Target, a DUF2620 domain-containing protein: MTKILTGGVGKAEVTEAIGKLGIDSLDVVASSDMDAAMKLRAGQADYYLGTCHTGAGASLGVLVGLMGSAACHTFGRSVPTEEKITELLADGKKVFGFSMDQIDVIAPLMARAIAARG

Starting antibody Fv: VH: EVQLLESGGGLVQPGGSLRLSCAASGFTVSTYRMSWVRQAPGKGLEWVSSIGVVPGLTYYADSVKGRFTISRDNSKNTLYLQMNSLRAEDTAVYYCARVNYELGGGGNAMDVWGQGTTVTVSS VL: QAVLTQPASLSASPGASASLTCTLRSGFNVDEYDIYWYQQKPGSPPQYLLRYFSDSSKQQGSGVPSRFSGSKDASANAGILLISGLQSEDEADYYCMIRHLFRAVFGGGTKLTVL

Predicted starting complex, target first:
Amino acid sequence: MTKILTGGVGKAEVTEAIGKLGIDSLDVVASSDMDAAMKLRAGQADYYLGTCHTGAGASLGVLVGLMGSAACHTFGRSVPTEEKITELLADGKKVFGFSMDQIDVIAPLMARAIAARG
Amino acid sequence: EVQLLESGGGLVQPGGSLRLSCAASGFTVSTYRMSWVRQAPGKGLEWVSSIGVVPGLTYYADSVKGRFTISRDNSKNTLYLQMNSLRAEDTAVYYCARVNYELGGGGNAMDVWGQGTTVTVSS
Amino acid sequence: QAVLTQPASLSASPGASASLTCTLRSGFNVDEYDIYWYQQKPGSPPQYLLRYFSDSSKQQGSGVPSRFSGSKDASANAGILLISGLQSEDEADYYCMIRHLFRAVFGGGTKLTVL
Repeated sequence: MTKILTGGVGKAEVTEAIGKLGIDSLDVVASSDMDAAMKLRAGQADYYLGTCHTGAGASLGVLVGLMGSAACHTFGRSVPTEEKITELLADGKKVFGFSMDQIDVIAPLMARAIAARG
Repeated sequence: EVQLLESGGGLVQPGGSLRLSCAASGFTVSTYRMSWVRQAPGKGLEWVSSIGVVPGLTYYADSVKGRFTISRDNSKNTLYLQMNSLRAEDTAVYYCARVNYELGGGGNAMDVWGQGTTVTVSS
Repeated sequence: QAVLTQPASLSASPGASASLTCTLRSGFNVDEYDIYWYQQKPGSPPQYLLRYFSDSSKQQGSGVPSRFSGSKDASANAGILLISGLQSEDEADYYCMIRHLFRAVFGGGTKLTVL
């Protein structure tokens, strides 16, 4: 069971979008930035998906501070390709940021790519 | 070629119900956010409802929440708007629109619109 | 109180430029939003023109001439649609739109007259 934490202004919406995909290998739960950082560091969660109005990486500040920038990636305001997401996951990224305007596109892409890793 | 064709408009009494359809061709409706936008006679555009790519992820304008239901049937590649408890102020041309977003880039515009279907709510 | 305010009408001469404004209500910061623009001619559905967020994040609609462009005036809290080299076929209604909390919000529209 892969555990995904959601955060930021659109965390409820990301949680709902992923939950409705019905992917049995995923457990998605809304969190706060500090709680999520502590759970990721303790190995109690696997990924964090954070949202803000603009998708700027600044919304991930707590996560970058506690997890290090190498574990974090923001898509900003862009929708990534599936190939780019796969590359980022293979590179060990755990923390992702994106715009709340793109949740219904990015959340399913992330969830499916995470699930495909097993 | 990408096309949207609305149907199901007509004359209905206040309090009545009507279901609008939006048949899509040239693309798969389930892979895009889809919207209904209406325009009252002589007035501007008003967003009514949207459905996201995730099933059941729906949004409504406050003026229609609780009365209208957006849905889609992926086997028919068709978007629907179920309109209940209709009021005179719901009288409008109803457009369906595709929200364009592309992998690897930005853009969340309503890039394809149907021709519209007219709903008249009158005694 | 409307979220987006557009002047009801605007007139300009052929060959001149028109600057259509879309002002966001207090509490909304134009720098945080994509501003989408649509053109509508009588009897027709709207057509997407362009989106502007910044000079590095913008999109021209398919087939839309380069004489249509977007910008922002941060001091006025407004998005701007600039139409240069006005032609008679540019006479239309123009709507701005933003997305906020998954909602699409349209301005009231500006009727552009070319005379």

The site combines a helical surface, including target E13, K20, L21, I103, D104, V105 and P108, with loops carrying target H53, T54, R77 to V79, M100 and D101. The heavy chain (HC) covers much of the helical surface and reaches target V79, while the light chain (LC) meets target T54, R77, M100, E13 and I103. Salt bridges join HC R33 to target D104 and LC D34 to target R77.

Binder residues are marked HC or LC and numbered sequentially along each chain. All structures and outcomes here are computed rather than measured, so every effect on binding is a prediction. Each candidate is made from, and compared with, the best design so far, called the parent.

## Candidate 1: LC L101Q

LC L101 in CDR-L3 rests against target M100. When introduced into this binder, LC L101Q is predicted to impair binding. The variant has no reliable modelled placement, but a polar amide is plausibly a poorer partner than leucine for a hydrophobic methionine.

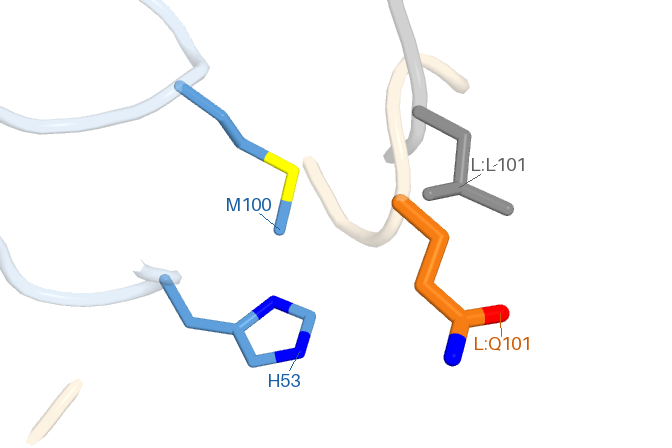
LC L101Q near target H53 and M100, with the old side chain gray, the new one orange and target residues blue. The close-ups each come from a single predicted structure, whose polar contacts are dashed; the text follows the consensus of the predictions, so the two can differ.

## Candidate 2: HC V54T

HC V54 in CDR-H2 lies against target K20, L21 and P108. HC V54T likely leaves modelled complex formation about the same, and the parent stays. Threonine only grazes target L21, D104 and P108. Its similar branched shape may make it acceptable despite the lighter packing.

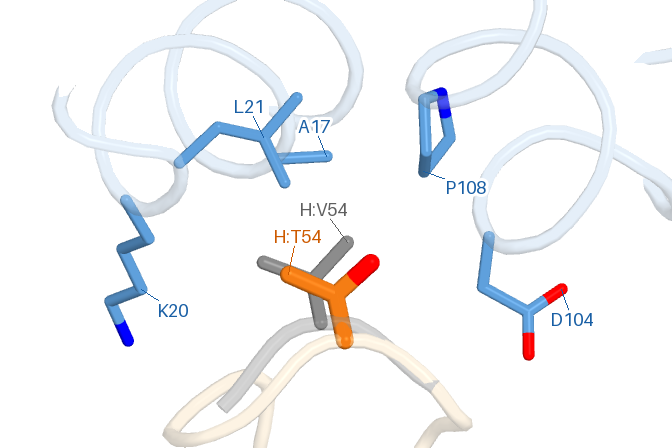
HC V54T among target A17, K20, L21, D104 and P108.

## Candidate 3: HC Y101R + LC D34W + LC F53D

HC Y101 contacts target V105, while LC D34 pairs with target R77 and LC F53 leans on that same arginine. On a quick pass, the computed effect of this trio is a large loss of binding. No dependable pose emerges. Replacing a salt bridge partner with bulky tryptophan is one suspect, though the edits cannot be separated.

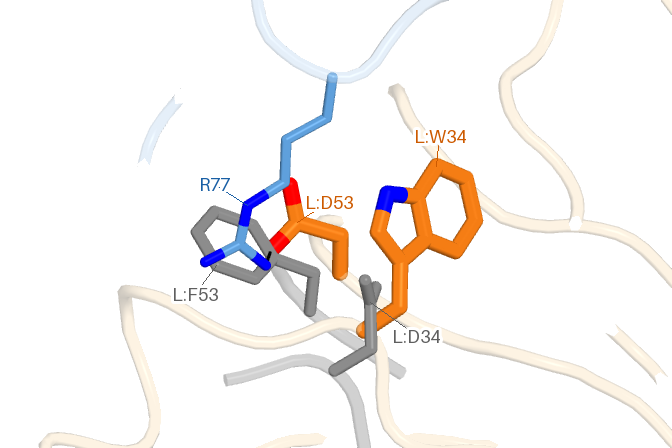
LC D34W and LC F53D around target R77.

## Candidate 4: LC F53E

Here only the CDR-L2 ring lying against target R77 changes. Predicted affinity following LC F53E turns out lower. One might expect a new salt bridge, but there is no trustworthy pose to support one. Target R77 already pairs with LC D34, so a second acid may gain too little to pay for shedding its water.

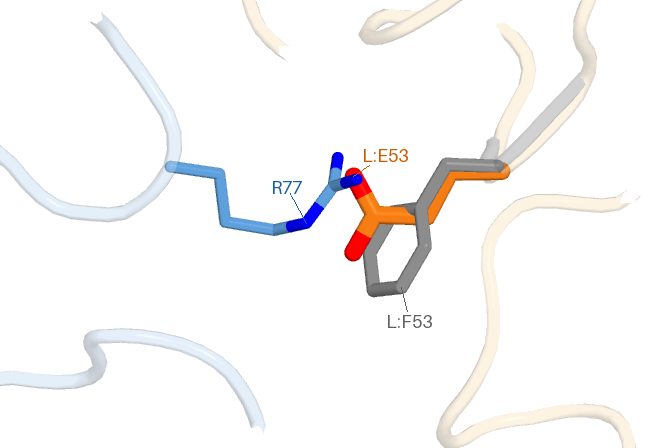
LC F53E laid onto the parent's pose, beside target R77.

## Candidate 5: LC F102Y

LC F102 in CDR-L3 touches target E13 and I103. In this binder, LC F102Y has essentially no predicted effect on binding and is not kept. Tyrosine still meets target E13 but no longer packs against I103, and the added hydroxyl appears to bring no net benefit.

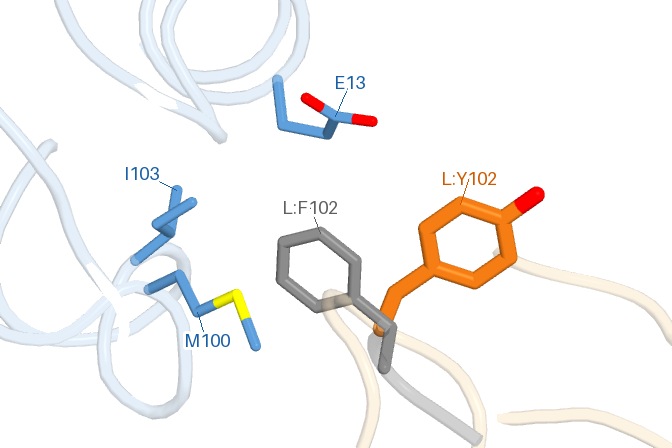
LC F102Y with target E13, M100 and I103.

## Candidate 6: HC R33H + HC G105L + LC E32R

HC R33 bridges to target D104, HC G105 brushes target S78 and V79, and LC E32 sits against target T54. Together these edits are expected to disfavor complex formation strongly. The new contacts are uncertain. A lost salt bridge, added bulk at a loop glycine and a charge reversal could each contribute.

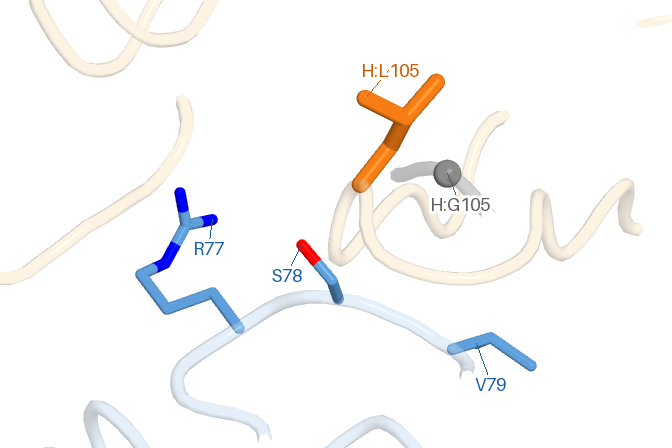
HC G105L laid onto the parent's pose, near target R77, S78 and V79.

## Candidate 7: HC V53H + HC P55F + LC L101M

HC V53 lightly touches target D104, V105 and P108, HC P55 just reaches target K20, and LC L101 contacts target M100. At first look, the combination seems to hurt predicted binding badly. The complex cannot be modelled with confidence. Larger side chains may crowd the helices, or losing proline may reshape CDR-H2, and the light-chain edit could also play a part.

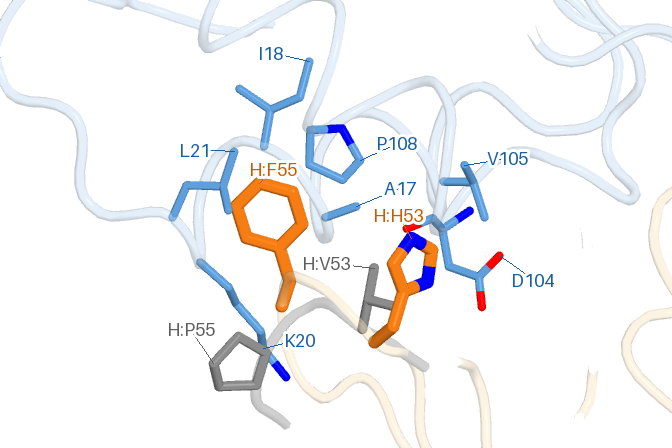
HC V53H and HC P55F laid onto the parent's pose, with target residues including K20, L21, D104, V105 and P108.

## Candidate 8: LC E32H

LC E32 in CDR-L1 lies against target T54. Computed affinity following LC E32H comes out much lower, with no convincing bound arrangement. Both candidates that replace this glutamate fare badly, which suggests that its charge or shape matters, although the threonine contact alone does not explain so large a loss.

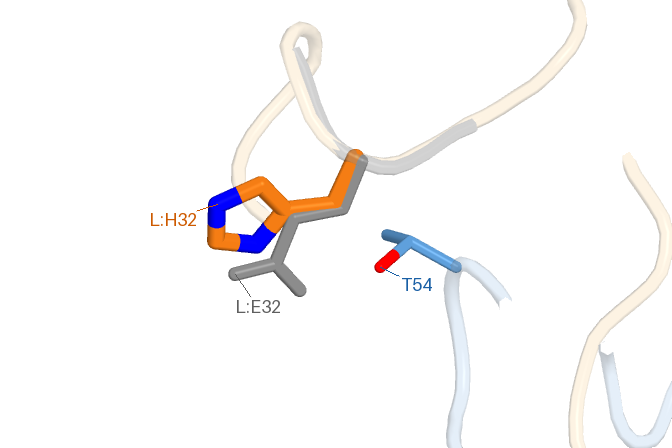
LC E32H laid onto the parent's pose, next to target T54.

## Candidate 9: LC F102L

This edit swaps the ring touching target E13 and I103 for a smaller, aliphatic side chain. Once introduced, LC F102L improves predicted binding, and this candidate becomes the parent.

Leucine settles against target D104. Elsewhere, LC E32 gains a hydrogen bond to target H53 and LC Y33 meets target M100, while HC L57 leaves target E16 and HC G104 loses its backbone bond to target V79. The smaller residue may let the Fv reseat in a way that suits the light chain.

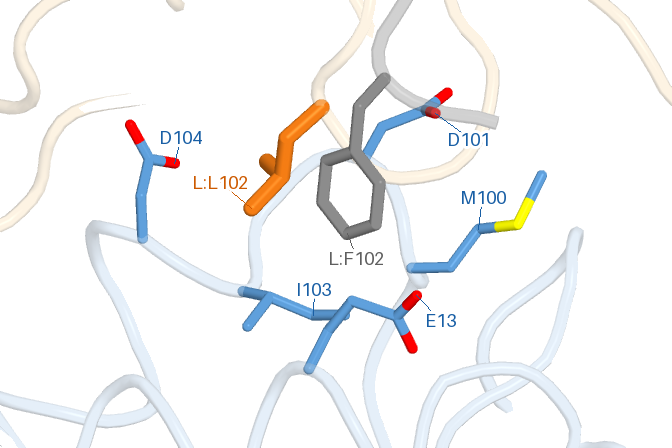
LC F102L among target E13, M100, D101, I103 and D104.

## Candidate 10: LC L102H

The parent's LC L102 rests against target D104. LC L102H is predicted to disfavor complex formation by a wide margin, and yields no credible pose. Since phenylalanine and tyrosine are both accommodated here, histidine's polar ring is a likelier cause than its size.

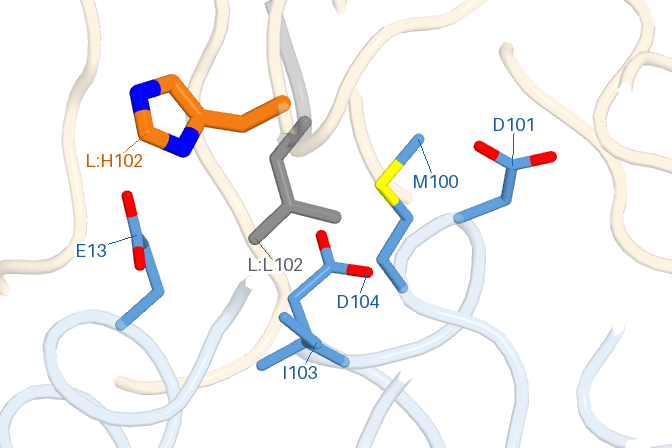
LC L102H among target E13, M100, D101, I103 and D104.

## Candidate 11: LC F53N

LC F53 still leans on target R77. On a quick pass, LC F53N seems binding-neutral in the prediction, so the parent stands. Asparagine keeps the arginine contact, although LC E32 loses its hydrogen bond to target H53. A ring is apparently dispensable, which points to charge as the trouble with glutamate here.

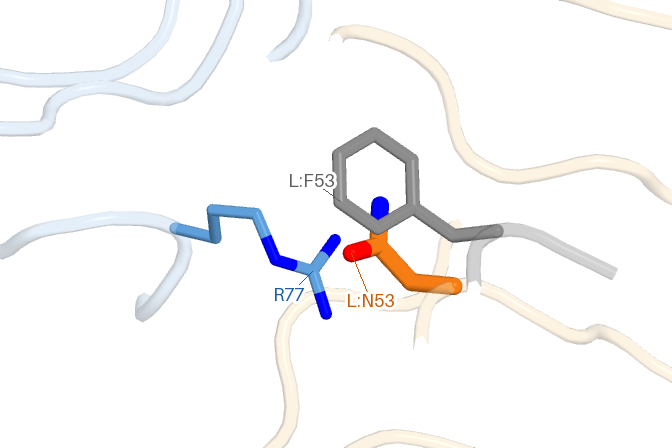
LC F53N beside target R77.

## Candidate 12: HC R33K + HC E102D + LC D34S

HC R33 pairs with target D104 and hydrogen bonds to the backbone of target D101. HC E102 skims target V79, and LC D34 bridges to target R77 while sitting near the like-charged target D101. Predicted affinity following these edits turns out far lower, and the binding geometry is unresolved. The heavy-chain swaps look conservative, but lysine cannot reproduce arginine's hydrogen bonding, and serine drops a charge, so both original salt bridges may suffer.

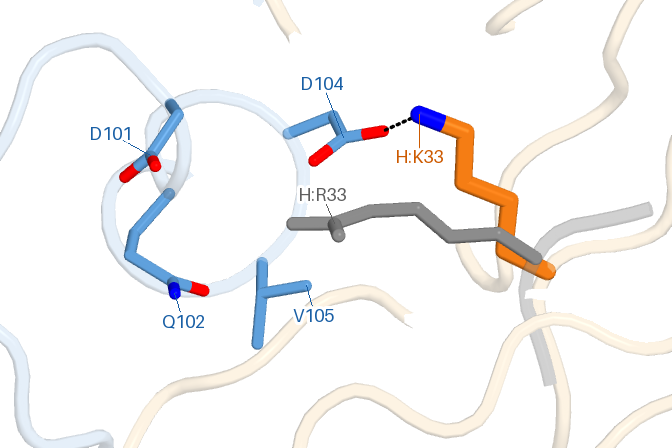
HC R33K with target D101, Q102, D104 and V105.

## Candidate 13: HC G104D

HC G104 in CDR-H3 hydrogen bonds through its backbone to target S78. Placed in this binder, HC G104D is predicted to improve binding and is carried forward. That bond persists, HC L103 gains a backbone-to-backbone bond with target V79, and the HC G105 backbone bonds to target R77. Because the gains involve neighboring main chain, aspartate may act by favoring a loop shape that fits this stretch of the target.

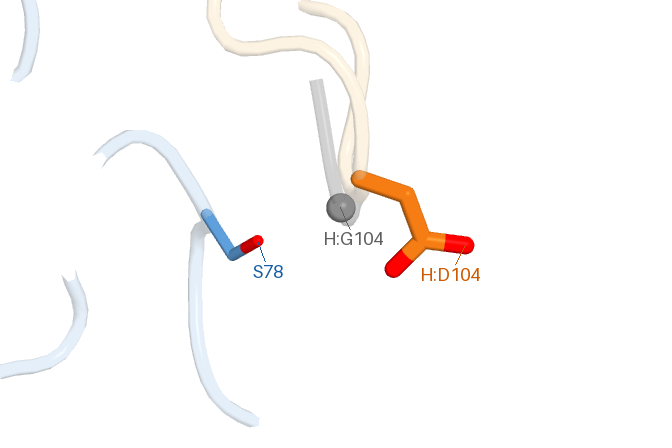
HC G104D next to target S78.

## Candidate 14: LC L101Q

In the current parent, LC L101 contacts target V9 and E13 as well as M100. Modelling suggests that LC L101Q strongly disfavors complex formation. No secure placement is found, but losses in two backgrounds support the idea that this patch needs a hydrophobic partner.

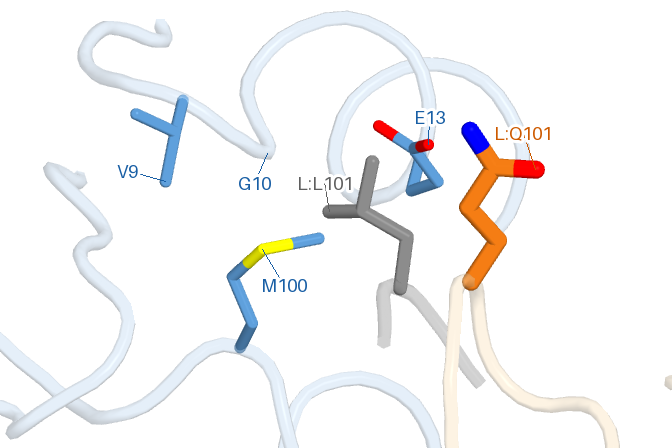
LC L101Q with target V9, G10, E13 and M100.

## Candidate 15: HC Y59H + HC G106Y + HC N108K

HC Y59 grazes target D104, the HC G106 backbone bonds to target R77 and Q102, and HC N108 bonds to the backbone of target D101. At a glance, the set seems neutral for predicted binding, and it is not kept.

HC H59 brushes target E16, HC Y106 lies against target R77, and HC K108 bonds to target Q102, as does the HC G105 backbone. Among the losses are the bonds from HC R33 to target D101 and from HC L103 to target V79. Gains and losses plausibly cancel.

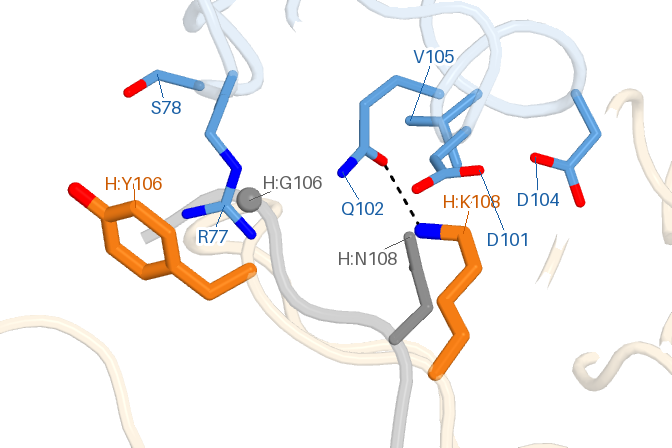
HC N108K and HC G106Y with target R77, S78, D101, Q102, D104 and V105.

## Candidate 16: LC F53Y + LC R99K + LC L102I

LC F53 contacts target T54 and R77, LC R99 only skims target M100 and D101, and LC L102 sits against target I103 and D104. Predicted affinity following these edits turns out higher, and all three pass into the parent.

LC Y53 retains target R77 and LC I102 retains target I103. LC K99 lies along target D101, bonds to its backbone and forms a salt bridge with target D104. Elsewhere, HC R33 trades its bond to target D101 for contact with V105, HC L57 moves from target D104 to L21 and P108, and HC D104 loses its bond to target S78. The lysine is an attractive explanation, but this candidate alone cannot assign credit.

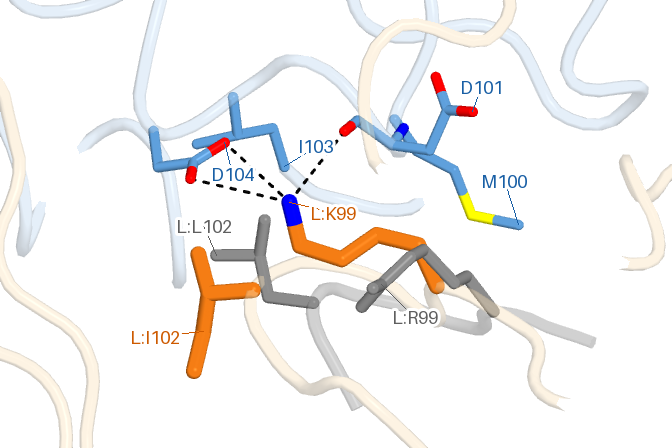
LC L102I and LC R99K with target M100, D101, I103 and D104.

## Candidate 17: LC K99R

This edit restores arginine where LC K99 engages target D101 and D104, leaving LC Y53 and LC I102 in place. When introduced, LC K99R greatly impairs predicted binding, so lysine stays. Arginine again makes only glancing contact with target M100 and D101, and contacts gained elsewhere, such as HC R33 to the target D101 backbone, do not compensate. This isolates lysine as important in this background, probably because its compact ammonium group fits where a broad guanidinium cannot.

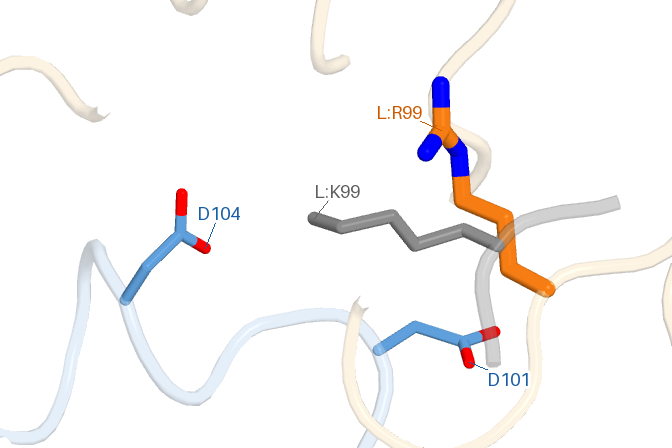
LC K99R beside target D101 and D104.

## What this target wants

The best design is candidate 16, which carries HC G104D + LC F53Y + LC R99K + LC F102I relative to the start. It is predicted to bind far better than the starting Fv, and its interface is modelled with confidence.

Its sequence: VH: EVQLLESGGGLVQPGGSLRLSCAASGFTVSTYRMSWVRQAPGKGLEWVSSIGVVPGLTYYADSVKGRFTISRDNSKNTLYLQMNSLRAEDTAVYYCARVNYELDGGGNAMDVWGQGTTVTVSS VL: QAVLTQPASLSASPGASASLTCTLRSGFNVDEYDIYWYQQKPGSPPQYLLRYYSDSSKQQGSGVPSRFSGSKDASANAGILLISGLQSEDEADYYCMIKHLIRAVFGGGTKLTVL

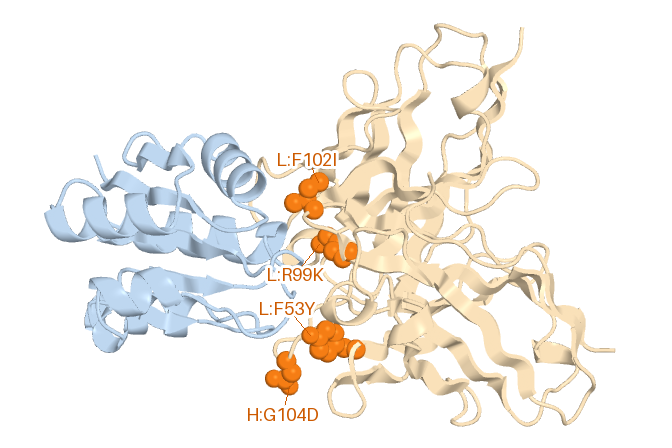
The whole final complex, with the target pale blue, the binder pale orange and side chains that differ from the start as orange spheres.

The predictions favor positive charge around target D104, supplied by HC R33 and specifically by lysine at LC 99, with HC N108 hydrogen bonding to target D101. At target R77 they favor keeping the LC D34 salt bridge and an uncharged neighbor at LC 53. Glutamate at LC 32 is worth retaining beside target H53 and T54.

For packing, they favor leucine at LC 101 against target M100 and an aliphatic residue at LC 102 near target I103. HC V54 and HC L57 cover the helical surface around target P108, with threonine tolerated at HC 54. In CDR-H3, aspartate is preferred to glycine at HC 104, next to the backbone pairing of HC L103 with target V79.

The predictions argue against glutamine at LC 101, histidine at LC 32 or LC 102, an acid at LC 53 and arginine at LC 99. Combinations that alter the original salt bridges or add bulk to CDR-H2 also fare badly, although the blame within them remains unassigned.